Designing a minibinder against a Moraxellaceae Dam-replacing protein HTH domain-containing protein

Target sequence: MAEQTDQQAEYLEMRGLDDQHYQGLILEYLRKFKQAKRADFEKLLIDKLPQILDEDQRRHRVRNLLQKMRRDGLVEAKGLTWYLKKS

Starting binder, 68 residues: SEEDRRYFRIQFSLLRGLVREGTMTPAMLRYFGRLGNYKVPEEVLTPEERAEFEEVMRRARAIVRARQ

The two are predicted to dock like this:
Amino acid sequence: MAEQTDQQAEYLEMRGLDDQHYQGLILEYLRKFKQAKRADFEKLLIDKLPQILDEDQRRHRVRNLLQKMRRDGLVEAKGLTWYLKKS
Amino acid sequence: SEEDRRYFRIQFSLLRGLVREGTMTPAMLRYFGRLGNYKVPEEVLTPEERAEFEEVMRRARAIVRARQ
Repeated sequence: MAEQTDQQAEYLEMRGLDDQHYQGLILEYLRKFKQAKRADFEKLLIDKLPQILDEDQRRHRVRNLLQKMRRDGLVEAKGLTWYLKKS
Repeated sequence: SEEDRRYFRIQFSLLRGLVREGTMTPAMLRYFGRLGNYKVPEEVLTPEERAEFEEVMRRARAIVRARQ
């Protein structure tokens, strides 16, 4: 039988909501300030990410968020600097 | 609920800003569409807020259509 359960759907829904919250903060920052380095996003999210995460885990979380947003066409990187993708 | 309300106010601020500045893209439409799929319970948004959200989304879609 397929392993599609209400529990799996709930888990994916919860993860999606968390990601979209953080992505919204990143997008709003970029809308206002136009460009950012990864460290700027780390500072932006420092009080929003789960407090149990250490510094390395926070950096990985931010990196993963940015890479997903880039794959989705929301942001782009030129060198070490991130921008909204306008096209 | 209070976190949900703050969350959607951030999303709404972003949406309004992108529309005002004319910087809406198909990727941004998909982003906001995913927000709708994780539906906020009706008690989080007043009818007035929901109507405004729908109006701004209509403008957002028009911007993207005009660029295609």

The site is largely helical. Helix 1 of the binder lies along target residues L17 to R31, helix 2 reaches from target Q20 to the loop at G73 and L74, and the binder's loops meet target E13 and K86. All structures and binding outcomes here are computed, not measured. Below, residues belong to the binder unless assigned to the target.

Round 1. Problem: What do M28→V in helix 2 and Y38→K in a loop do to the starting design? Solution: The pair is predicted to be harmful. M28 rests against target L27 and L74, whereas the shorter valine only grazes L74. Position 38 moves from target E13 to L17, and the hydrogen bonds from Q11 and S13 disappear. Either substitution could be responsible.

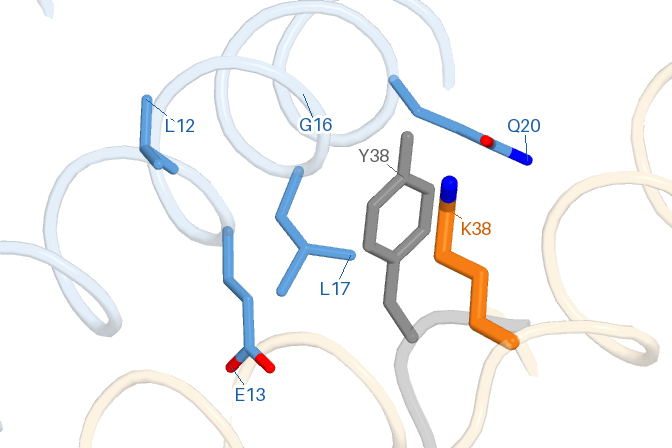
Y38→K is shown with the old side chain in gray, the new one in orange, and target residues including E13 and L17 in blue. Here and below, any dashes link polar atoms that lie close in one sampled model; the discussion ignores those that don't recur across predictions.

Round 2. Problem: How does E21→D in helix 1 fare with Y31→I in helix 2? Solution: This is predicted to be very harmful. Originally, E21 forms a salt bridge with target R31, while Y31 hydrogen-bonds to the target backbone at Q20 and G24 and lies against target L27 and L74. The variant cannot be placed reliably, so its contacts are unknown.

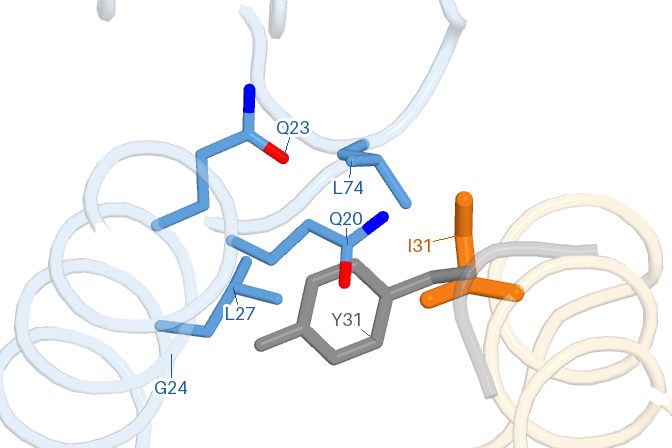
Y31→I appears beside target Q20, G24, L27 and L74.

Round 3. Problem: What follows from the loop substitution Y38→M alone? Solution: It is predicted to be harmless but brings no gain, so the starting design remains the running best. Methionine trades tyrosine's contact with target E13 for one with the hydrophobic target L17, apparently an even exchange.

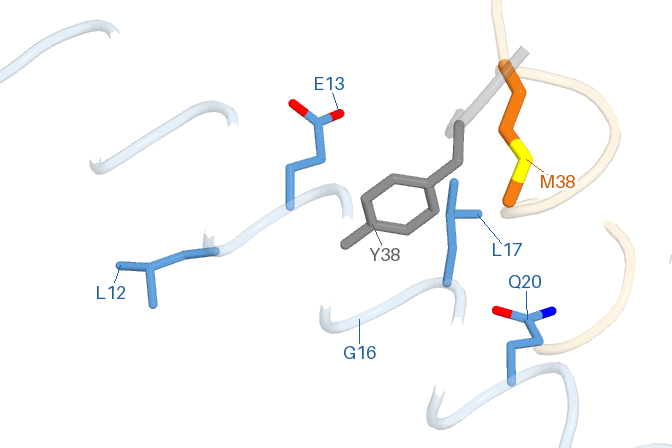
Y38→M is drawn near target E13 and L17.

Round 4. Problem: What happens with G17→F in helix 1? Solution: The substitution is predicted to be severely harmful. Glycine just brushes target R31, and with phenylalanine no dependable binding arrangement emerges. A plausible inference is that there is too little room here for a ring.

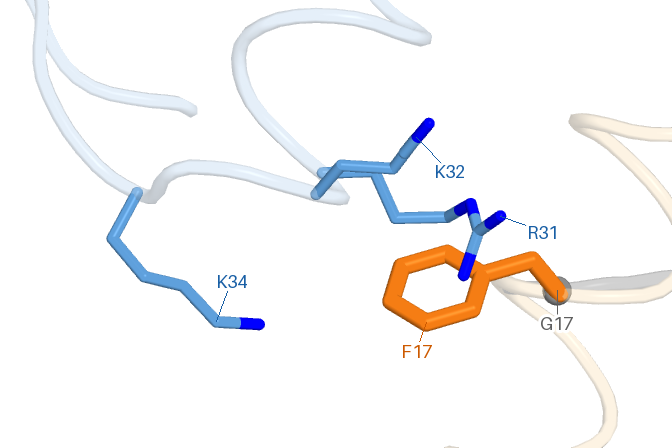
G17→F is overlaid on the earlier pose, beside target R31, K32 and K34.

Round 5. Problem: How does helix 2 respond to Y31→N? Solution: This is predicted to be very harmful, and the binder's placement becomes uncertain. Asparagine can form hydrogen bonds, but probably lacks the reach and surface to engage both the target backbone and target L27 and L74. The isoleucine of round 2 also lacks that combination.

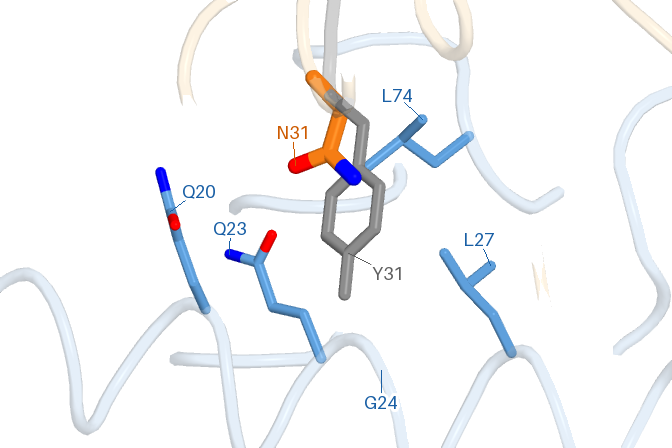
Y31→N is shown among target Q20, G24, L27 and L74.

Round 6. Problem: What comes of L14→N in helix 1 with R30→Y in helix 2? Solution: Together they are predicted to be highly harmful. L14 nestles against target L27, E28 and R31, and R30 skims target D72, but neither replacement keeps a stable contact. The binder shifts, losing the Q11 and S13 hydrogen bonds. Making a well-packed leucine polar is a plausible cause, though it is not tested alone.

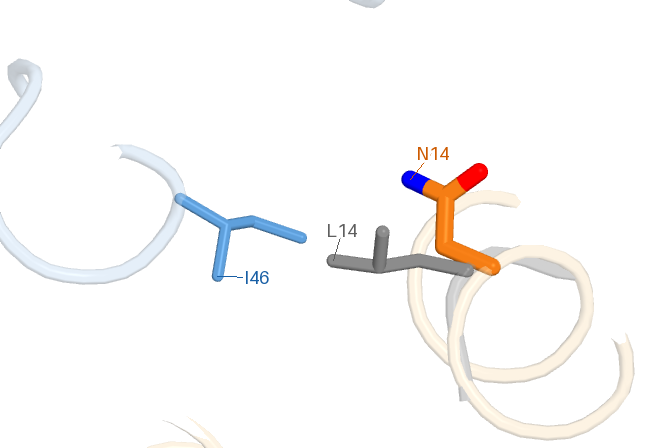
L14→N is drawn with target I46, the two binders superimposed.

Round 7. Problem: What about L18→V in helix 1 with R67→H in helix 3? Solution: The pair is predicted to be very harmful. Valine still touches target R31, as leucine does, and histidine gives up only a glancing contact with target K86. These contacts do not explain so large an effect.

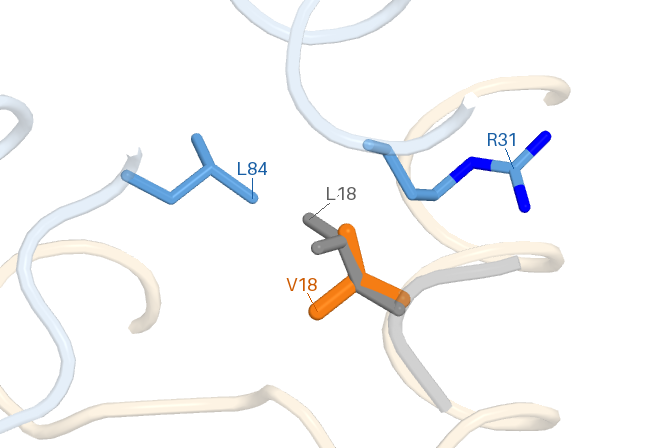
L18→V appears with target R31 and L84.

Round 8. Problem: What results when I10→F in helix 1 joins Y38→M in the loop? Solution: The combination is predicted to be helpful and becomes the running best. Isoleucine meets only target L25, while the phenyl ring spreads over target H21, G24, L25 and E28. M38 again finds target L17, and L14 gains target G24 but leaves R31. S13 loses its hydrogen bond to target E28. Since Y38→M alone is neutral, F10 probably supplies the gain in this setting, perhaps jointly with M38.

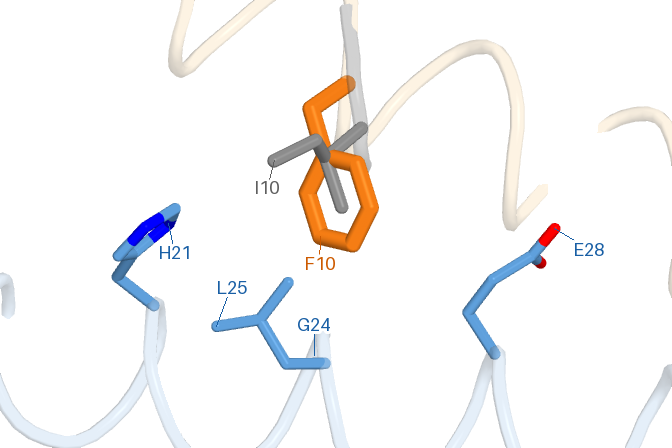
I10→F is shown against target H21, G24, L25 and E28.

Round 9. Problem: With F10 and M38 carried forward, what does the loop substitution V40→P do? Solution: It is predicted to be harmless, with no advantage, and is not kept. Neither residue holds a consistent target contact in this comparison, and the loop seems to accept proline's restricted backbone.

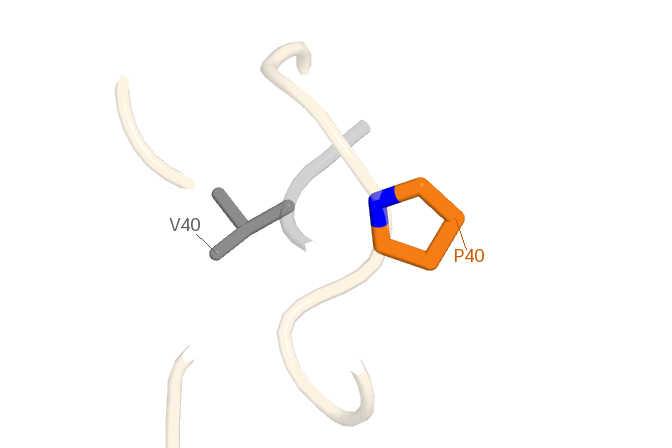
V40→P is shown with no target residue close enough to draw.

Round 10. Problem: How does L35→Y in helix 2 fare? Solution: The change is predicted to be neutral, leaving the running best as it is. Tyrosine leans on target Q20, which leucine only grazes, so added contact need not improve predicted binding.

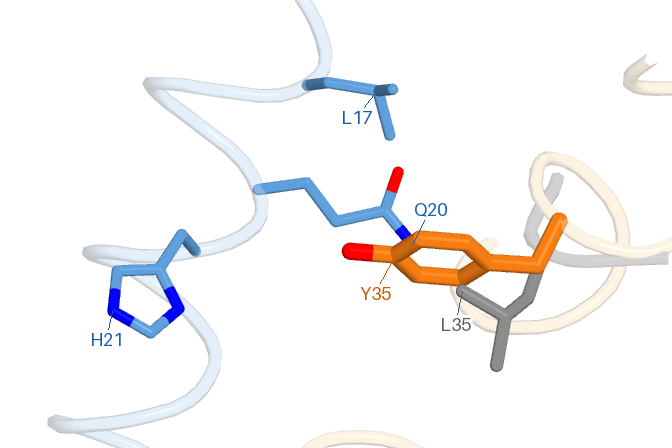
L35→Y appears near target L17, Q20 and H21.

Round 11. Problem: What is the effect of R20→L in helix 1? Solution: It is predicted to be harmless but no better, and R20 stays. Leucine removes a positive charge near target R31 and makes no lasting contact itself. The repulsion may cost little because exposed arginines can bend apart.

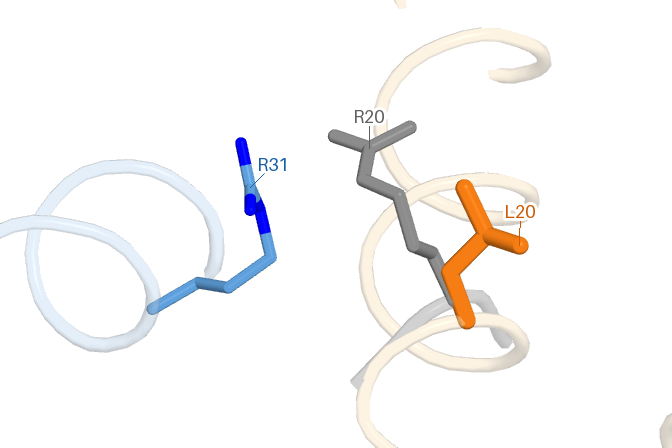
R20→L is drawn beside target R31.

Round 12. Problem: What does F10→W do in helix 1? Solution: Tryptophan is predicted to be severely harmful. It still covers target H21, G24 and L25 and even hydrogen-bonds to target E28. However, Q11 loses its bond to the backbone of target Q20, and T23 leaves target K86. The larger ring may disturb how the rest of the binder sits.

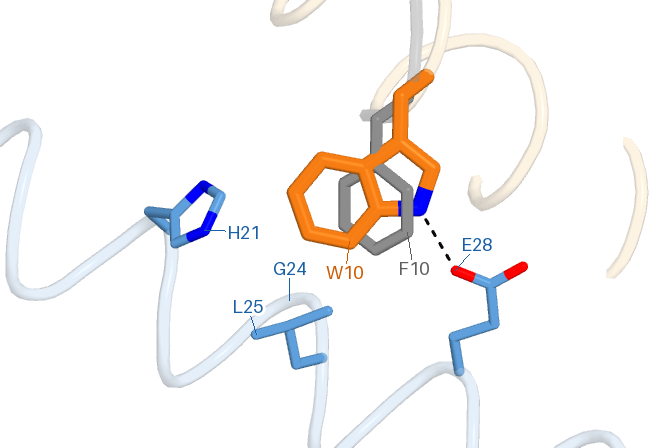
F10→W is shown with target H21, G24, L25 and E28.

Round 13. Problem: How does R30→K in helix 2 compare? Solution: It is predicted to be harmless, without improving on the running best. A faint contact with target D72 goes, as does the contact between M38 and target L17. Neither appears essential.

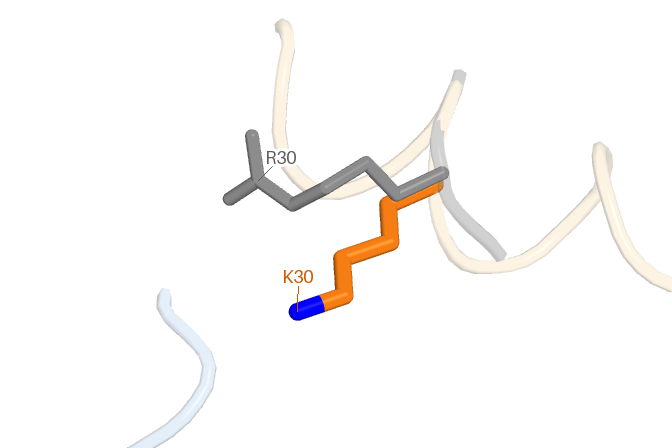
R30→K is shown on superimposed binders, with no target residue close enough to draw.

Round 14. Problem: What follows from L18→F in helix 1 with R34→E in helix 2? Solution: The pair is predicted to be harmful. F18 keeps target R31 and adds target L27 and L84, but E34 scarcely reaches target Q20, to which R34 hydrogen-bonds. T23 also loses target K86. The added bulk, the lost bond or the reversed charge could each contribute.

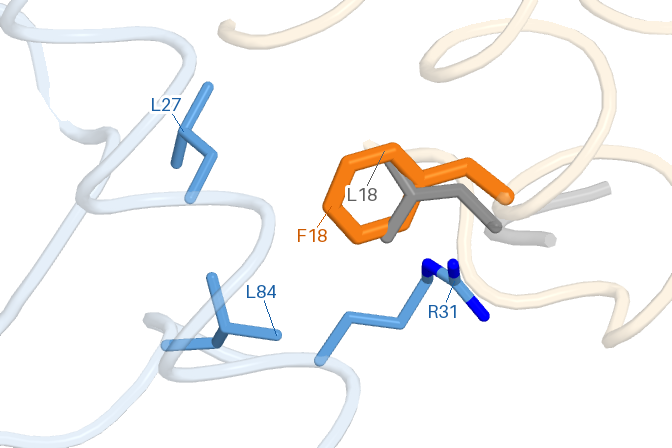
L18→F appears among target L27, R31 and L84.

Round 15. Problem: What happens when helix 2 takes both M28→G and R34→F? Solution: They are predicted to be very harmful. In the running best M28 lies against target L84, whereas glycine merely brushes target L74. F34 touches target Q20 without the hydrogen bond, and the binder shifts. Glycine may also loosen the helix, but the two effects cannot be separated.

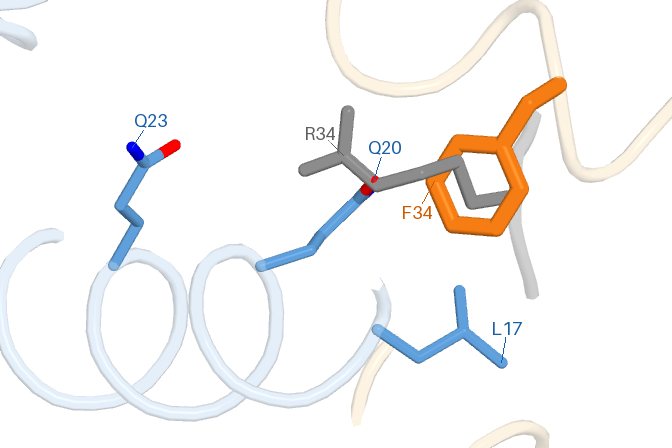
R34→F is drawn near target L17, Q20 and Q23.

Round 16. Problem: How do E21→K in helix 1 and R34→K in helix 2 fare? Solution: This combination is predicted to be highly harmful and yields no trustworthy placement. Beforehand, E21 forms salt bridges with target R31 and K34, and binder R34 hydrogen-bonds to target Q20. Lysine at 21 would face like charges, a plausible cause that this round does not isolate.

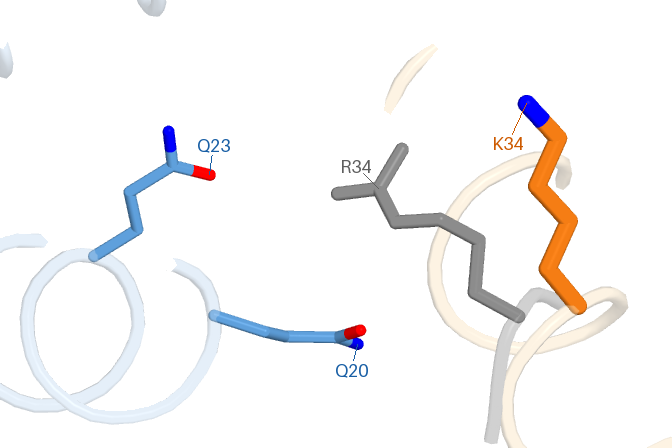
R34→K is overlaid on the earlier pose, beside target Q20 and Q23.

Round 17. Problem: What comes of M38→F in the loop with R67→S in helix 3? Solution: The pair is predicted to be neutral and is not retained. Phenylalanine swaps target L17 for E13, the original tyrosine's partner, while serine drops the light touch on target K86. Position 38 seems to accept either arrangement.

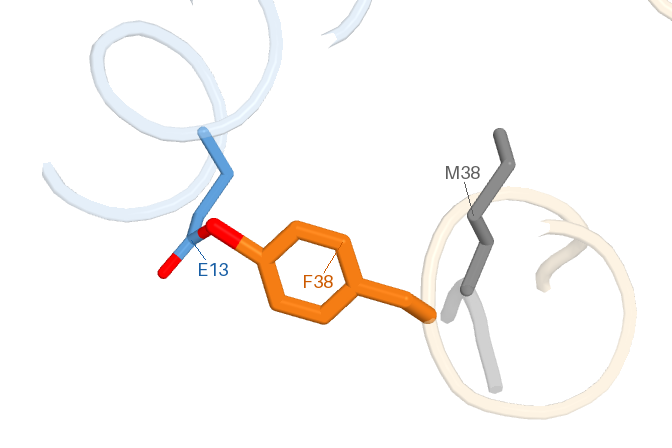
M38→F appears with target E13, the two binders superimposed.

Round 18. Problem: What does Y7→K in helix 1 do? Solution: It is predicted to be helpful and joins the running best. Tyrosine lies against target L17, Q20 and H21. Lysine keeps target L17 and H21 and adds a salt bridge to target D18, probably benefiting from a hydrocarbon stem with a charged tip. D4 and F8 also gain contact with target L17, although D4 nears the like-charged target D18 and E21 loses its bridge to target K34.

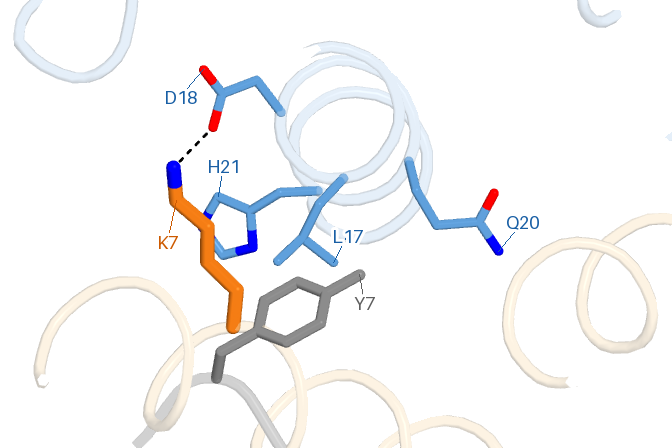
Y7→K is shown beside target L17, D18, Q20 and H21.

Round 19. Problem: With K7 in place, what follows from F10→N in helix 1 and R67→D in helix 3? Solution: The pair is predicted to be harmless, though no better, and is not kept. Asparagine gives up the ring's broad packing and only skims target H21, while aspartate loses the marginal contact with target K86. The contacts do not explain this tolerance, which cautions against treating F10 as indispensable.

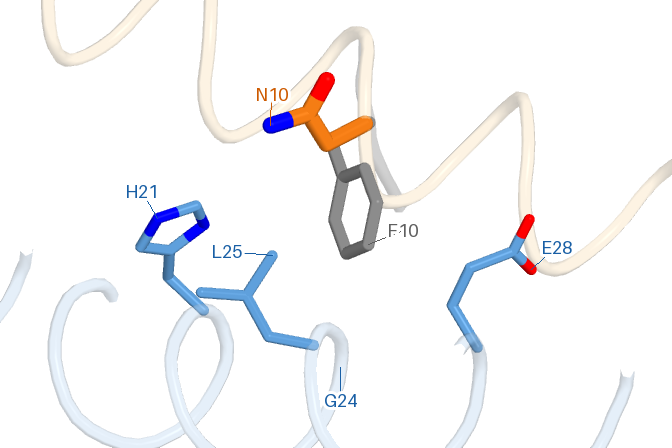
F10→N is drawn with target H21, G24, L25 and E28.

The best design overall comes from round 18. It carries Y7→K, I10→F and Y38→M, has a confidently modelled interface, and is predicted to bind better than the starting design.

Final binder: SEEDRRKFRFQFSLLRGLVREGTMTPAMLRYFGRLGNMKVPEEVLTPEERAEFEEVMRRARAIVRARQ

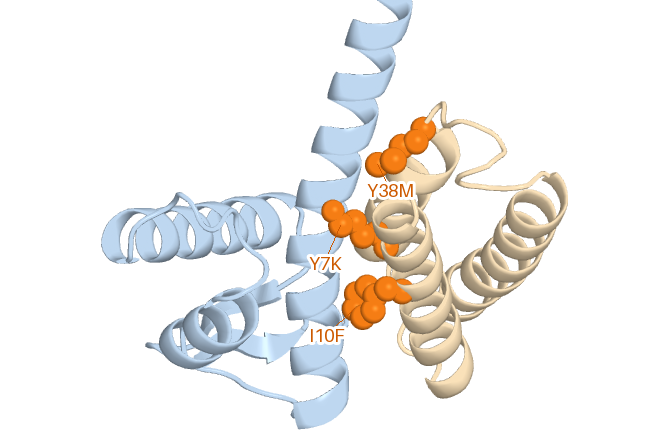
The final complex shows the target in pale blue and the binder in pale orange, with K7, F10 and M38 as orange spheres.

On helix 1, the predictions favor a long, positive side chain at position 7, lying along target L17 and H21 and reaching target D18. Phenylalanine suits position 10, over target G24 and L25, although asparagine is tolerated alongside K7 and D67. On helix 2, they favor tyrosine at 31, which combines hydrophobic packing with hydrogen bonds to the target backbone.

Paired substitutions give less direct support for keeping leucines at 14 and 18, glutamate at 21 opposite target R31, methionine at 28 and arginine at 34. In the final model, that arginine hydrogen-bonds to target Q23 and forms a salt bridge with target D72. The bond from Q11 to target Q20 also looks worth preserving, since several poorer variants lose it.

Positions 20, 30, 35, 38, 40 and 67 each accept at least one alternative with little predicted effect. The clearest things to avoid are a bulky ring at 17, tryptophan at 10 and a small replacement for Y31.